# Substitutions in an antibody Fv against a Staufen domain

The target was a double-stranded RNA-binding (DRBM) domain of the *Drosophila melanogaster* maternal effect protein Staufen. The binding site covered several β-strands and their adjoining loops.

Target sequence: HMKEQLLYLSKLLDFEVNFSDYPKGNHNEFLTIVTLSTHPPQICHGVGKSSEESQNDAASNALKILSK

Starting Fv: VH: QVQLVQSGAEVKKPGASVKVSCKASGYTLNVLFIHWVRQAPGQGLEWVGWIFLEEDFEFYAQKFRGRVTMTRDTSISTAYMELSRLRSDDTAVYYCARILHGPFLSRQVLDPWGRGTLVTVSS VL: QAVLTQPPSVSGAPGQRVTISCTGSSSNIGGGNSVHWYQQLPGTAPKLLIYENNKRPSGVPDRFSGSKSGTSASLAITGLQAEDEADYYCQSEDDDETTAVFGGGTQLTVL

The two are predicted to dock like this:
């Protein structure tokens, strides 16, 4: 859901979004890094019990940065 | 400019443990992951694992699971790698390296590298 | 742990062109993952030489170039110089574990 909102916003405002997923290691969680080609470039992360959750958490954090 | 400063050389006996440090200095805002890579004398590069510096996430190569522990101290921008139950074939230079991140970069670009920490395991 | 295949050694005379191959599989290079190259001079840490298949970091001369096709990648060095004598490693990512996978290394000798 939040990932879809971020992708929509990226098309509206013409910036690139890159999601990099990291599988769970010694923790039962997933990590996602999201980077934005905004000016200045932004980077944030998210975590979750699945890759979908971690991507949405990362997107949520990105949307918060962009609203400031 | 980011620099990675590693702890000094170690000499250990079989069965002991070693803890190597890797301190990031300079422009540390772009230091999110530290990878550990080792190189035995005359051999190639062997990936050990990575640690994320902002939260408790780490991932170890299967060969080292159960023997390696990676930790961090974010207050001093330092990552640690501890290897236990050392064997003679753990003798190697242990490097830390930062992952570069960007909207157009893959996840596994390693730059810069530390100078390495020689760990010698001998009886 | 997966390993990319490189020739153990290559050689060339000053001024010549040499190439170093790097062959992987469908789970790494063949899966669309980028290839990076590192130069390791004797007694030193590896240094990034080529990233994202064909891009040079600042300070790397344009006589170093890279390419990727299918499951393989190649590093080319033109105008070979004595200071190019080093070990060269390719590196990619494994799709299954988000892990770095390295080549076995290639020792370049300048004759």
């Amino acid at each position: 859901h939040m990932k879809e909102q971020l992708l929509y916003l990226s098309k509206l405002l013409d910036f690139e979004v890159n999601f990099s997923d990291y599988p769970k290691g010694n923790h039962n969680e997933f990590l996602t890094i999201v980077t934005l080609s905004t000016h200045p470039p932004q980077i944030c992360h998210g975590v979750g019990k699945s890759s979908e959750e971690s991507q949405n958490d990362a997107a949520s954090n990105a949307l918060k940065i962009l609203s400031k | 400019q980011v620099q990675l400063v590693q702890s000094g050389a170690e000499v250990k006996k079989p069965g002991a443990s070693v803890k190597v440090s890797c301190k990031a200095s300079g422009y540390t805002l772009n230091v999110l992951f530290i990878h550990w890579v080792r190189q035995a004398p005359g051999q190639g590069l062997e990936w050990v694992g990575w640690i994320f510096l902002e939260e408790d996430f780490e991932f170890y190569a299967q060969k080292f699971r159960g023997r390696v522990t990676m930790t961090r101290d974010t207050s001093i921008s330092t990552a640690y790698m501890e290897l236990s139950r050392l064997r003679s074939d753990d003798t190697a230079v242990y490097y830390c390296a930062r992952i570069l991140h960007g909207p157009f970069l893959s996840r596994q670009v390693l730059d810069p590298w530390g100078r390495g920490t020689l760990v010698t395991v001998s009886s | 742990q997966a390993v990319l295949t490189q020739p153990p050694s290559v050689s060339g005379a000053p001024g010549q062109r040499v190439t170093i191959s790097c062959t992987g599989s469908s789970s790494n290079i063949g899966g669309g993952n980028s290839v990076h190259w590192y130069q390791q001079l004797p007694g030193t840490a590896p240094k990034l030489l080529i990233y994202e298949n064909n891009k040079r970091p600042s300070g790397v001369p344009d006589r170093f170039s890279g390419s990727k096709s299918g499951t393989s990648a190649s590093l080319a060095i033109t105008g070979l110089q004595a200071e190019d004598e080093a070990d060269y490693y390719c590196q990619s990512e494994d799709d299954d574990e988000t892990t770095a996978v390295f080549g076995g290394g290639t020792q370049l000798t300048v004759l």

All structures were computed models of the complex, and all binding outcomes were predictions drawn from them rather than measurements. Binder residues are labelled heavy or light, and numbering is sequential along each chain.

## 1. Heavy F57V

Heavy F57, in CDR-H2, lay against target E29, F30, L31 and V47. In the prediction, heavy F57V appeared to compromise binding severely relative to the starting design.

The variant could not be placed on the target with confidence. Valine was probably too short to cover the surface that the phenyl ring had spanned.

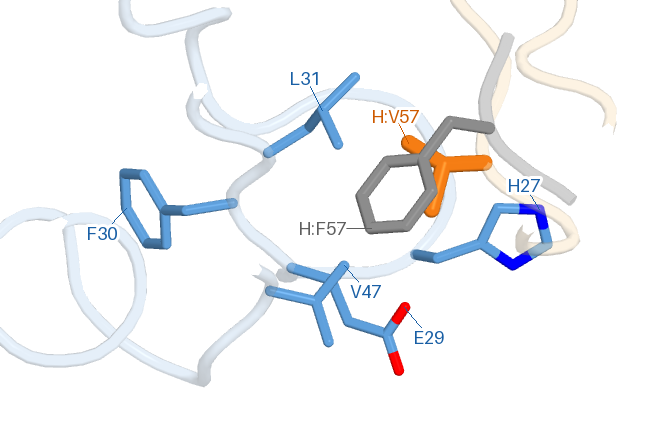
Heavy F57V is shown with the old side chain in gray, the new one in orange, and target H27, E29, F30, L31 and V47 in blue. Throughout, dashed lines are the polar contacts of just the one model drawn; some don't hold up in repeat predictions, and the text doesn't count them.

## 2. Heavy F52M

Heavy F52, also in CDR-H2, contacted target L31, I33 and H45. For heavy F52M, predicted binding was essentially flat, and the starting design remained the running best.

Methionine kept target L31 and H45 but lost I33. Hydrogen bonds shifted too: heavy N30 gained one to the target I43 backbone, while heavy G102 lost one to target T35. A flexible hydrophobic side chain apparently served about as well as the ring.

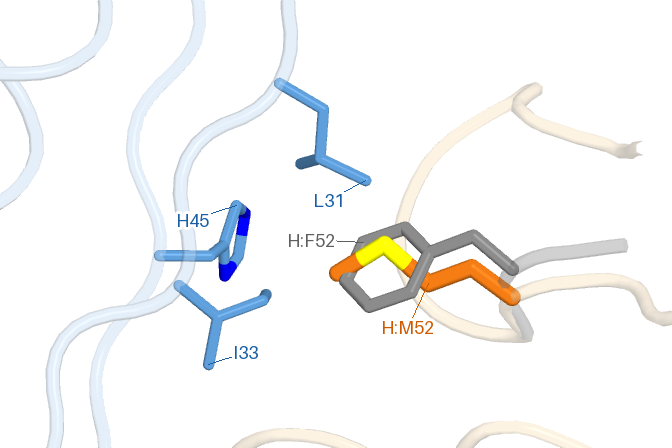
Heavy F52M is shown with target L31, I33 and H45.

## 3. Heavy L29S

Heavy L29, in CDR-H1, made no persistent contact with the target. For the heavy L29S variant, predicted affinity improved, and this design became the running best.

Serine made no persistent contact either, so the contacts did not explain the gain. An indirect effect on loop shape was one possibility.

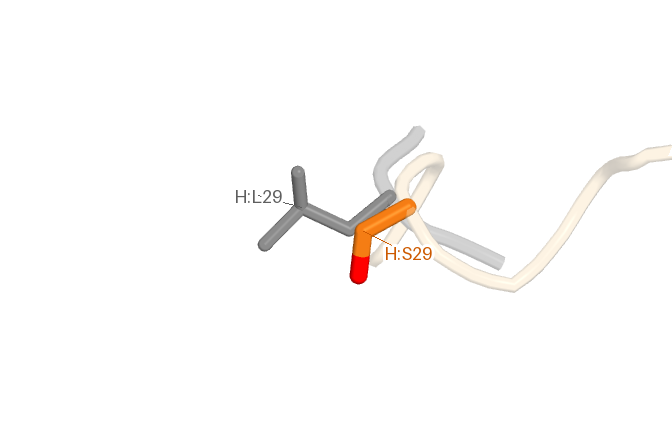
Heavy L29S is shown with no target residue near enough to be drawn.

## 4. Heavy E55K

Heavy E55, in CDR-H2, rested against target H45 and hydrogen-bonded to it. According to the structural model, heavy E55K decreased binding, and it was not retained.

Lysine only grazed target H45 and V47. Neighbouring heavy E54 took up a hydrogen bond to the histidine, and heavy F59 lost contact with target G25. A carboxylate, which can accept a hydrogen bond from histidine, probably suited this position better than a positively charged amine.

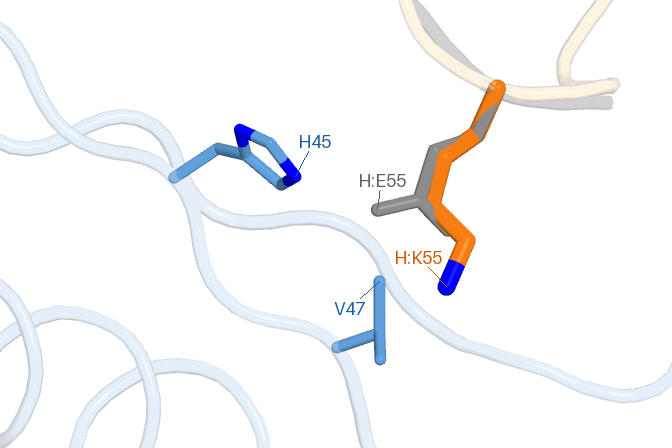
Heavy E55K is shown with target H45 and V47.

## 5. Heavy R107F

Heavy R107, in CDR-H3, hydrogen-bonded to the target D21 backbone and lay against target Y22. Heavy R107F was predicted to disfavor binding, leaving the running best unchanged.

Phenylalanine found no stable contact, and the same loop lost its links from heavy G102 to target T35 and from heavy P103 to target S37. The ring could not donate a hydrogen bond, which may have left the loop less well anchored.

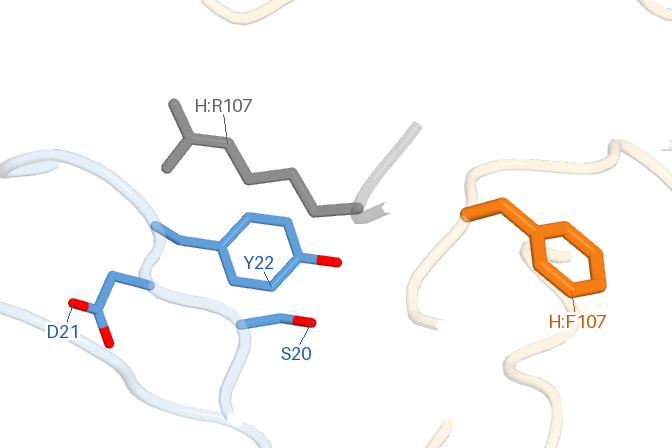
Heavy R107F is shown with target S20, D21 and Y22.

## 6. Heavy I99W

Heavy I99, in CDR-H3, made only marginal contact with target Y22. In the model, the heavy I99W variant looked like a worse binder than the running best and was set aside.

Tryptophan did pack against target Y22, and heavy V31 gained contacts. However, heavy W50 lost that tyrosine, heavy F59 lost target G25, and heavy G102 lost its hydrogen bond to target T35. The bulky indole may have won its contact by displacing others.

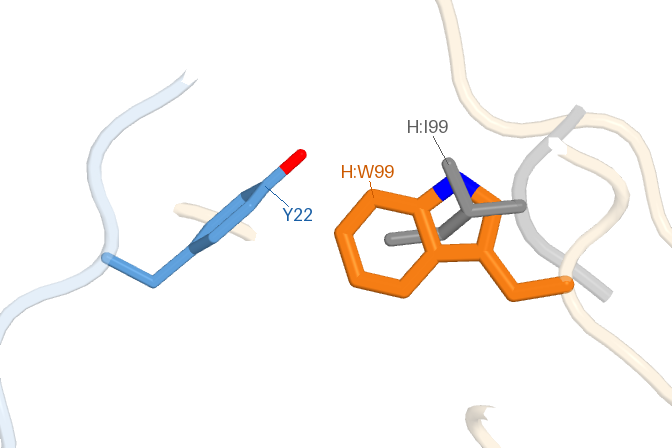
Heavy I99W is shown with target Y22.

## 7. Heavy F33I and heavy H101L

Heavy F33, in CDR-H1, contacted target Y22, L31 and I33, while heavy H101, in CDR-H3, contacted target I33. Together, heavy F33I and H101L appeared to boost predicted binding, and both were carried forward.

Heavy I33 kept the phenylalanine's partners, and heavy L101 reached target I33 and I43. Heavy V31 also settled against that pair, and heavy P103 gained target L36. Aliphatic side chains plausibly fitted this hydrophobic patch better than rings, although this design alone could not divide the credit.

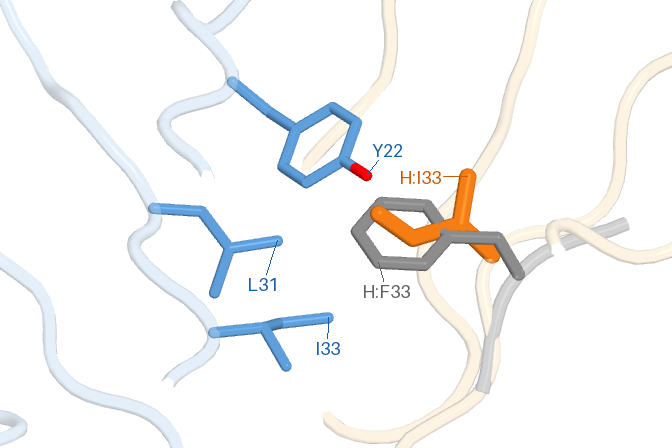
Heavy F33I is shown with target Y22, L31 and I33.

## 8. Heavy F104R and light T98H

Heavy F104, in CDR-H3, lay against target E16 and S37, and light T98, in CDR-L3, touched target P23. With heavy F104R and light T98H, computed binding was slightly down, and neither was kept.

The arginine formed a salt bridge with target E16. The histidine hydrogen-bonded to the target D21 backbone and contacted target Y22 and P23. Meanwhile, heavy I33 lost target L31 and heavy P103 lost target L36. The new polar interactions may not have repaid the cost of shedding water, but neither substitution was tested alone.

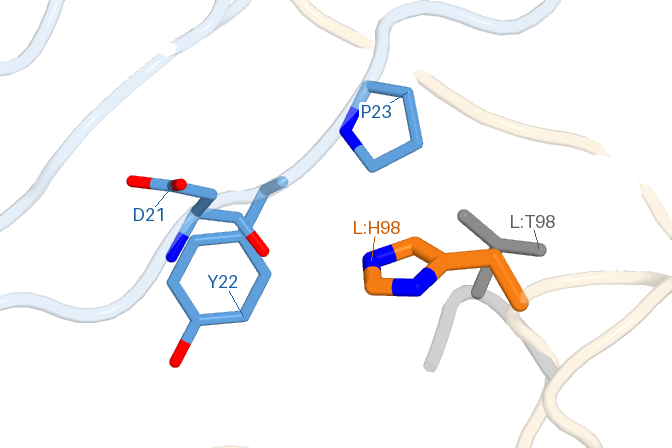
Light T98H is shown with target D21, Y22 and P23.

## 9. Heavy I33F

Heavy I33 contacted target Y22, L31 and I33. For the heavy I33F variant, which restored the starting residue while keeping heavy L101, predicted affinity declined. Isoleucine was retained.

Phenylalanine touched the same residues, but heavy V31 lost target I33 and I43, and heavy E54 lost target H45. This comparison isolated a benefit of isoleucine in this background, probably because its smaller size let neighbouring residues approach the strands.

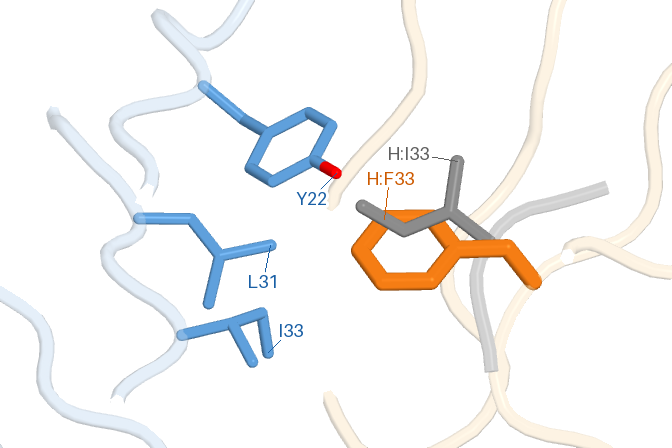
Heavy I33F is shown with target Y22, L31 and I33.

## 10. Heavy V31W

Heavy V31, in CDR-H1, sat against target I33 and I43. According to the model, heavy V31W decreased binding, so valine stayed.

Tryptophan contacted target I43, C44 and H45 and hydrogen-bonded to the histidine, but it missed target I33. Heavy D56 and F57 also lost target K24. The larger side chain seemed to shift the interface into a less favorable arrangement.

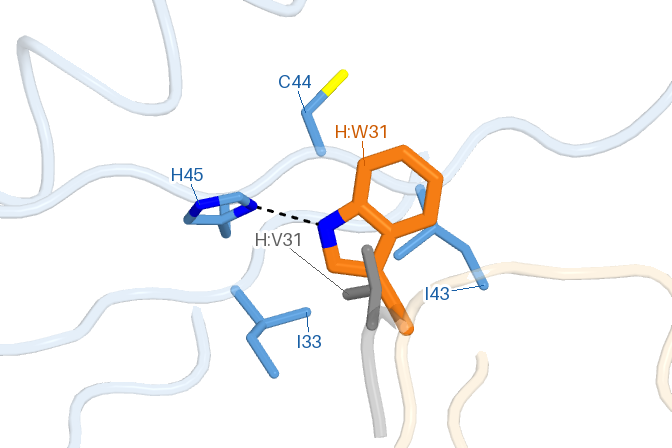
Heavy V31W is shown with target I33, I43, C44 and H45.

## 11. Heavy R107K

Heavy R107 hydrogen-bonded to the target D21 backbone and engaged target Y22 through packing and a backbone hydrogen bond. Heavy R107K was predicted to favor binding and entered the running best.

Lysine preserved those interactions and added contact with target S20, although heavy I33 lost target L31. The slimmer side chain may have fitted this strand more closely while retaining the charge and hydrogen-bond donor that phenylalanine had lacked.

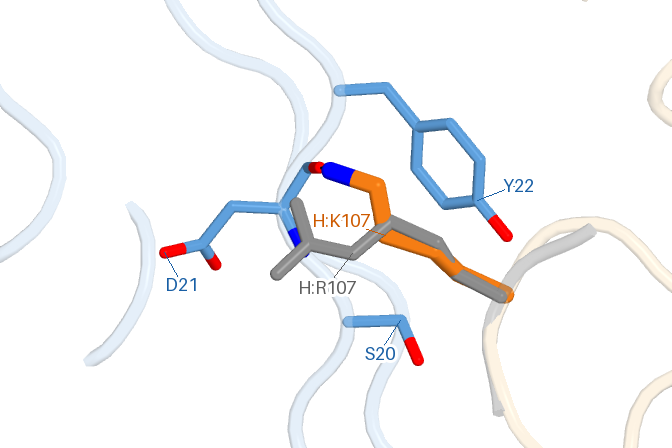
Heavy R107K is shown with target S20, D21 and Y22.

## 12. Heavy Q108Y

Heavy Q108, in CDR-H3, only brushed target Y22. The modelled heavy Q108Y variant looked like a worse binder than the running best and was dropped.

Tyrosine engaged target Y22 no better, while heavy V31 lost target I33 and I43 and heavy E54 lost target H45. The added bulk probably disturbed packing indirectly.

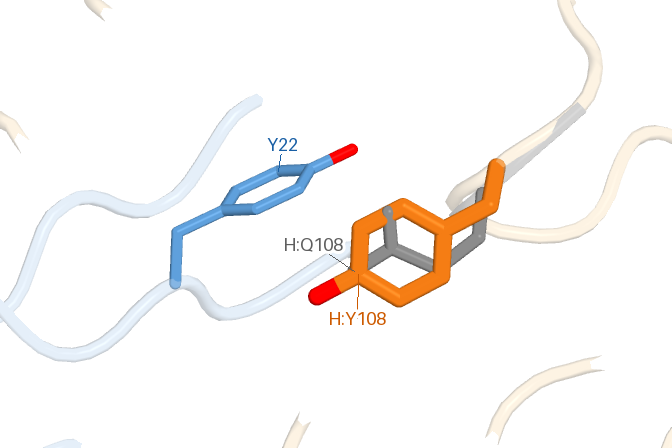
Heavy Q108Y is shown with target Y22.

## 13. Heavy E55L

Heavy E55 hydrogen-bonded to target H45. In the prediction, heavy E55L appeared to compromise binding, and glutamate was kept.

Leucine made only glancing contact with target H45 and V47. Heavy E54 lost target H45, and heavy F59 lost target H27. Because both lysine and neutral leucine fared worse, loss of the glutamate's hydrogen bond was a likelier explanation than charge reversal alone.

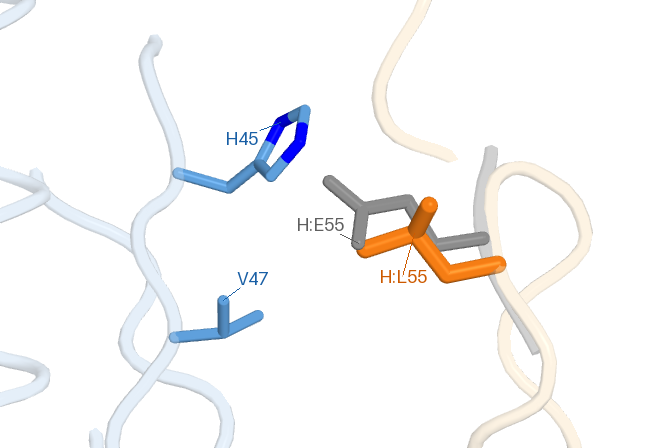
Heavy E55L is shown with target H45 and V47.

## 14. Heavy I33F and heavy F104Y

In the running best, heavy I33 contacted target Y22 and heavy F104 contacted target E16. With heavy I33F and F104Y, predicted binding was down, and neither was adopted.

Phenylalanine added target L31 and I33, and tyrosine added target S37. Yet heavy V31 and E54 lost the same contacts as in design 9. Heavy I33F could therefore have accounted for the decline, leaving the effect of heavy F104Y unresolved.

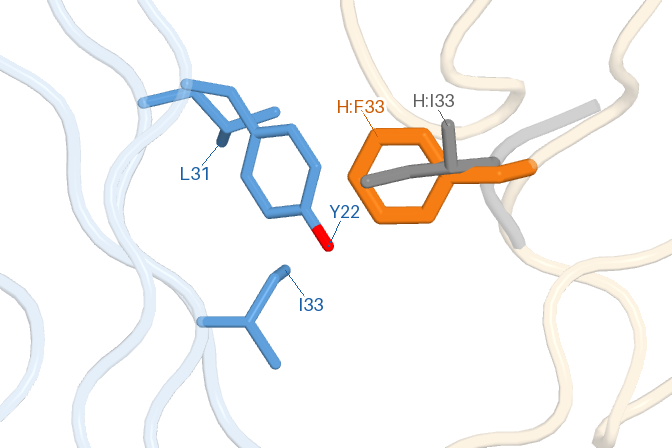
Heavy I33F is shown with target Y22, L31 and I33.

## Overall best design and target preferences

Design 11 was the overall best, carrying heavy L29S, F33I, H101L and R107K. It was predicted to bind far better than the starting design, with moderate confidence in the modelled interface.

Final Fv: VH: QVQLVQSGAEVKKPGASVKVSCKASGYTSNVLIIHWVRQAPGQGLEWVGWIFLEEDFEFYAQKFRGRVTMTRDTSISTAYMELSRLRSDDTAVYYCARILLGPFLSKQVLDPWGRGTLVTVSS VL: QAVLTQPPSVSGAPGQRVTISCTGSSSNIGGGNSVHWYQQLPGTAPKLLIYENNKRPSGVPDRFSGSKSGTSASLAITGLQAEDEADYYCQSEDDDETTAVFGGGTQLTVL

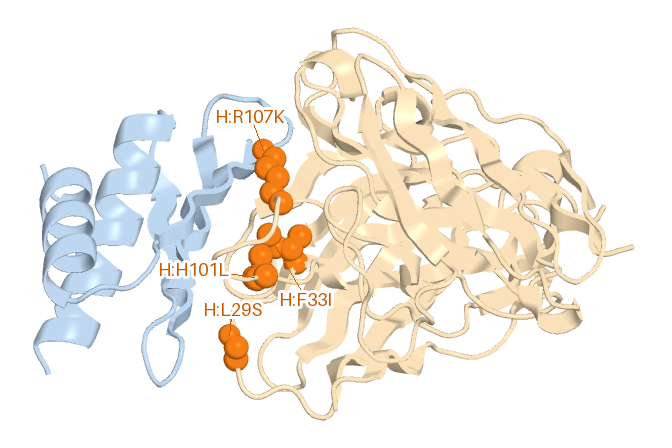
The final complex is shown with the target in pale blue, the binder in pale orange, and side chains that differ from the start as orange spheres.

The heavy chain carried nearly all of the interface. Over target Y22, I33 and I43, the predictions favored compact aliphatic side chains: valine at heavy 31 and isoleucine at heavy 33, accompanied by heavy L101, whose own contribution was not isolated. They favored a broad aromatic ring at heavy 57, against target E29 to L31 and V47, and accepted either phenylalanine or methionine at heavy 52.

Among polar residues, the predictions favored glutamate at heavy 55 to hydrogen-bond with target H45, and a flexible positive donor at heavy 107, preferably lysine, for the target D21 backbone. Serine was preferred to leucine at heavy 29, away from direct contact.

The predictions argued against shrinking heavy F57, removing either side-chain hydrogen bond, or placing bulky aromatics at heavy 31, 33, 99 or 108, where any local gain in contact came with losses elsewhere.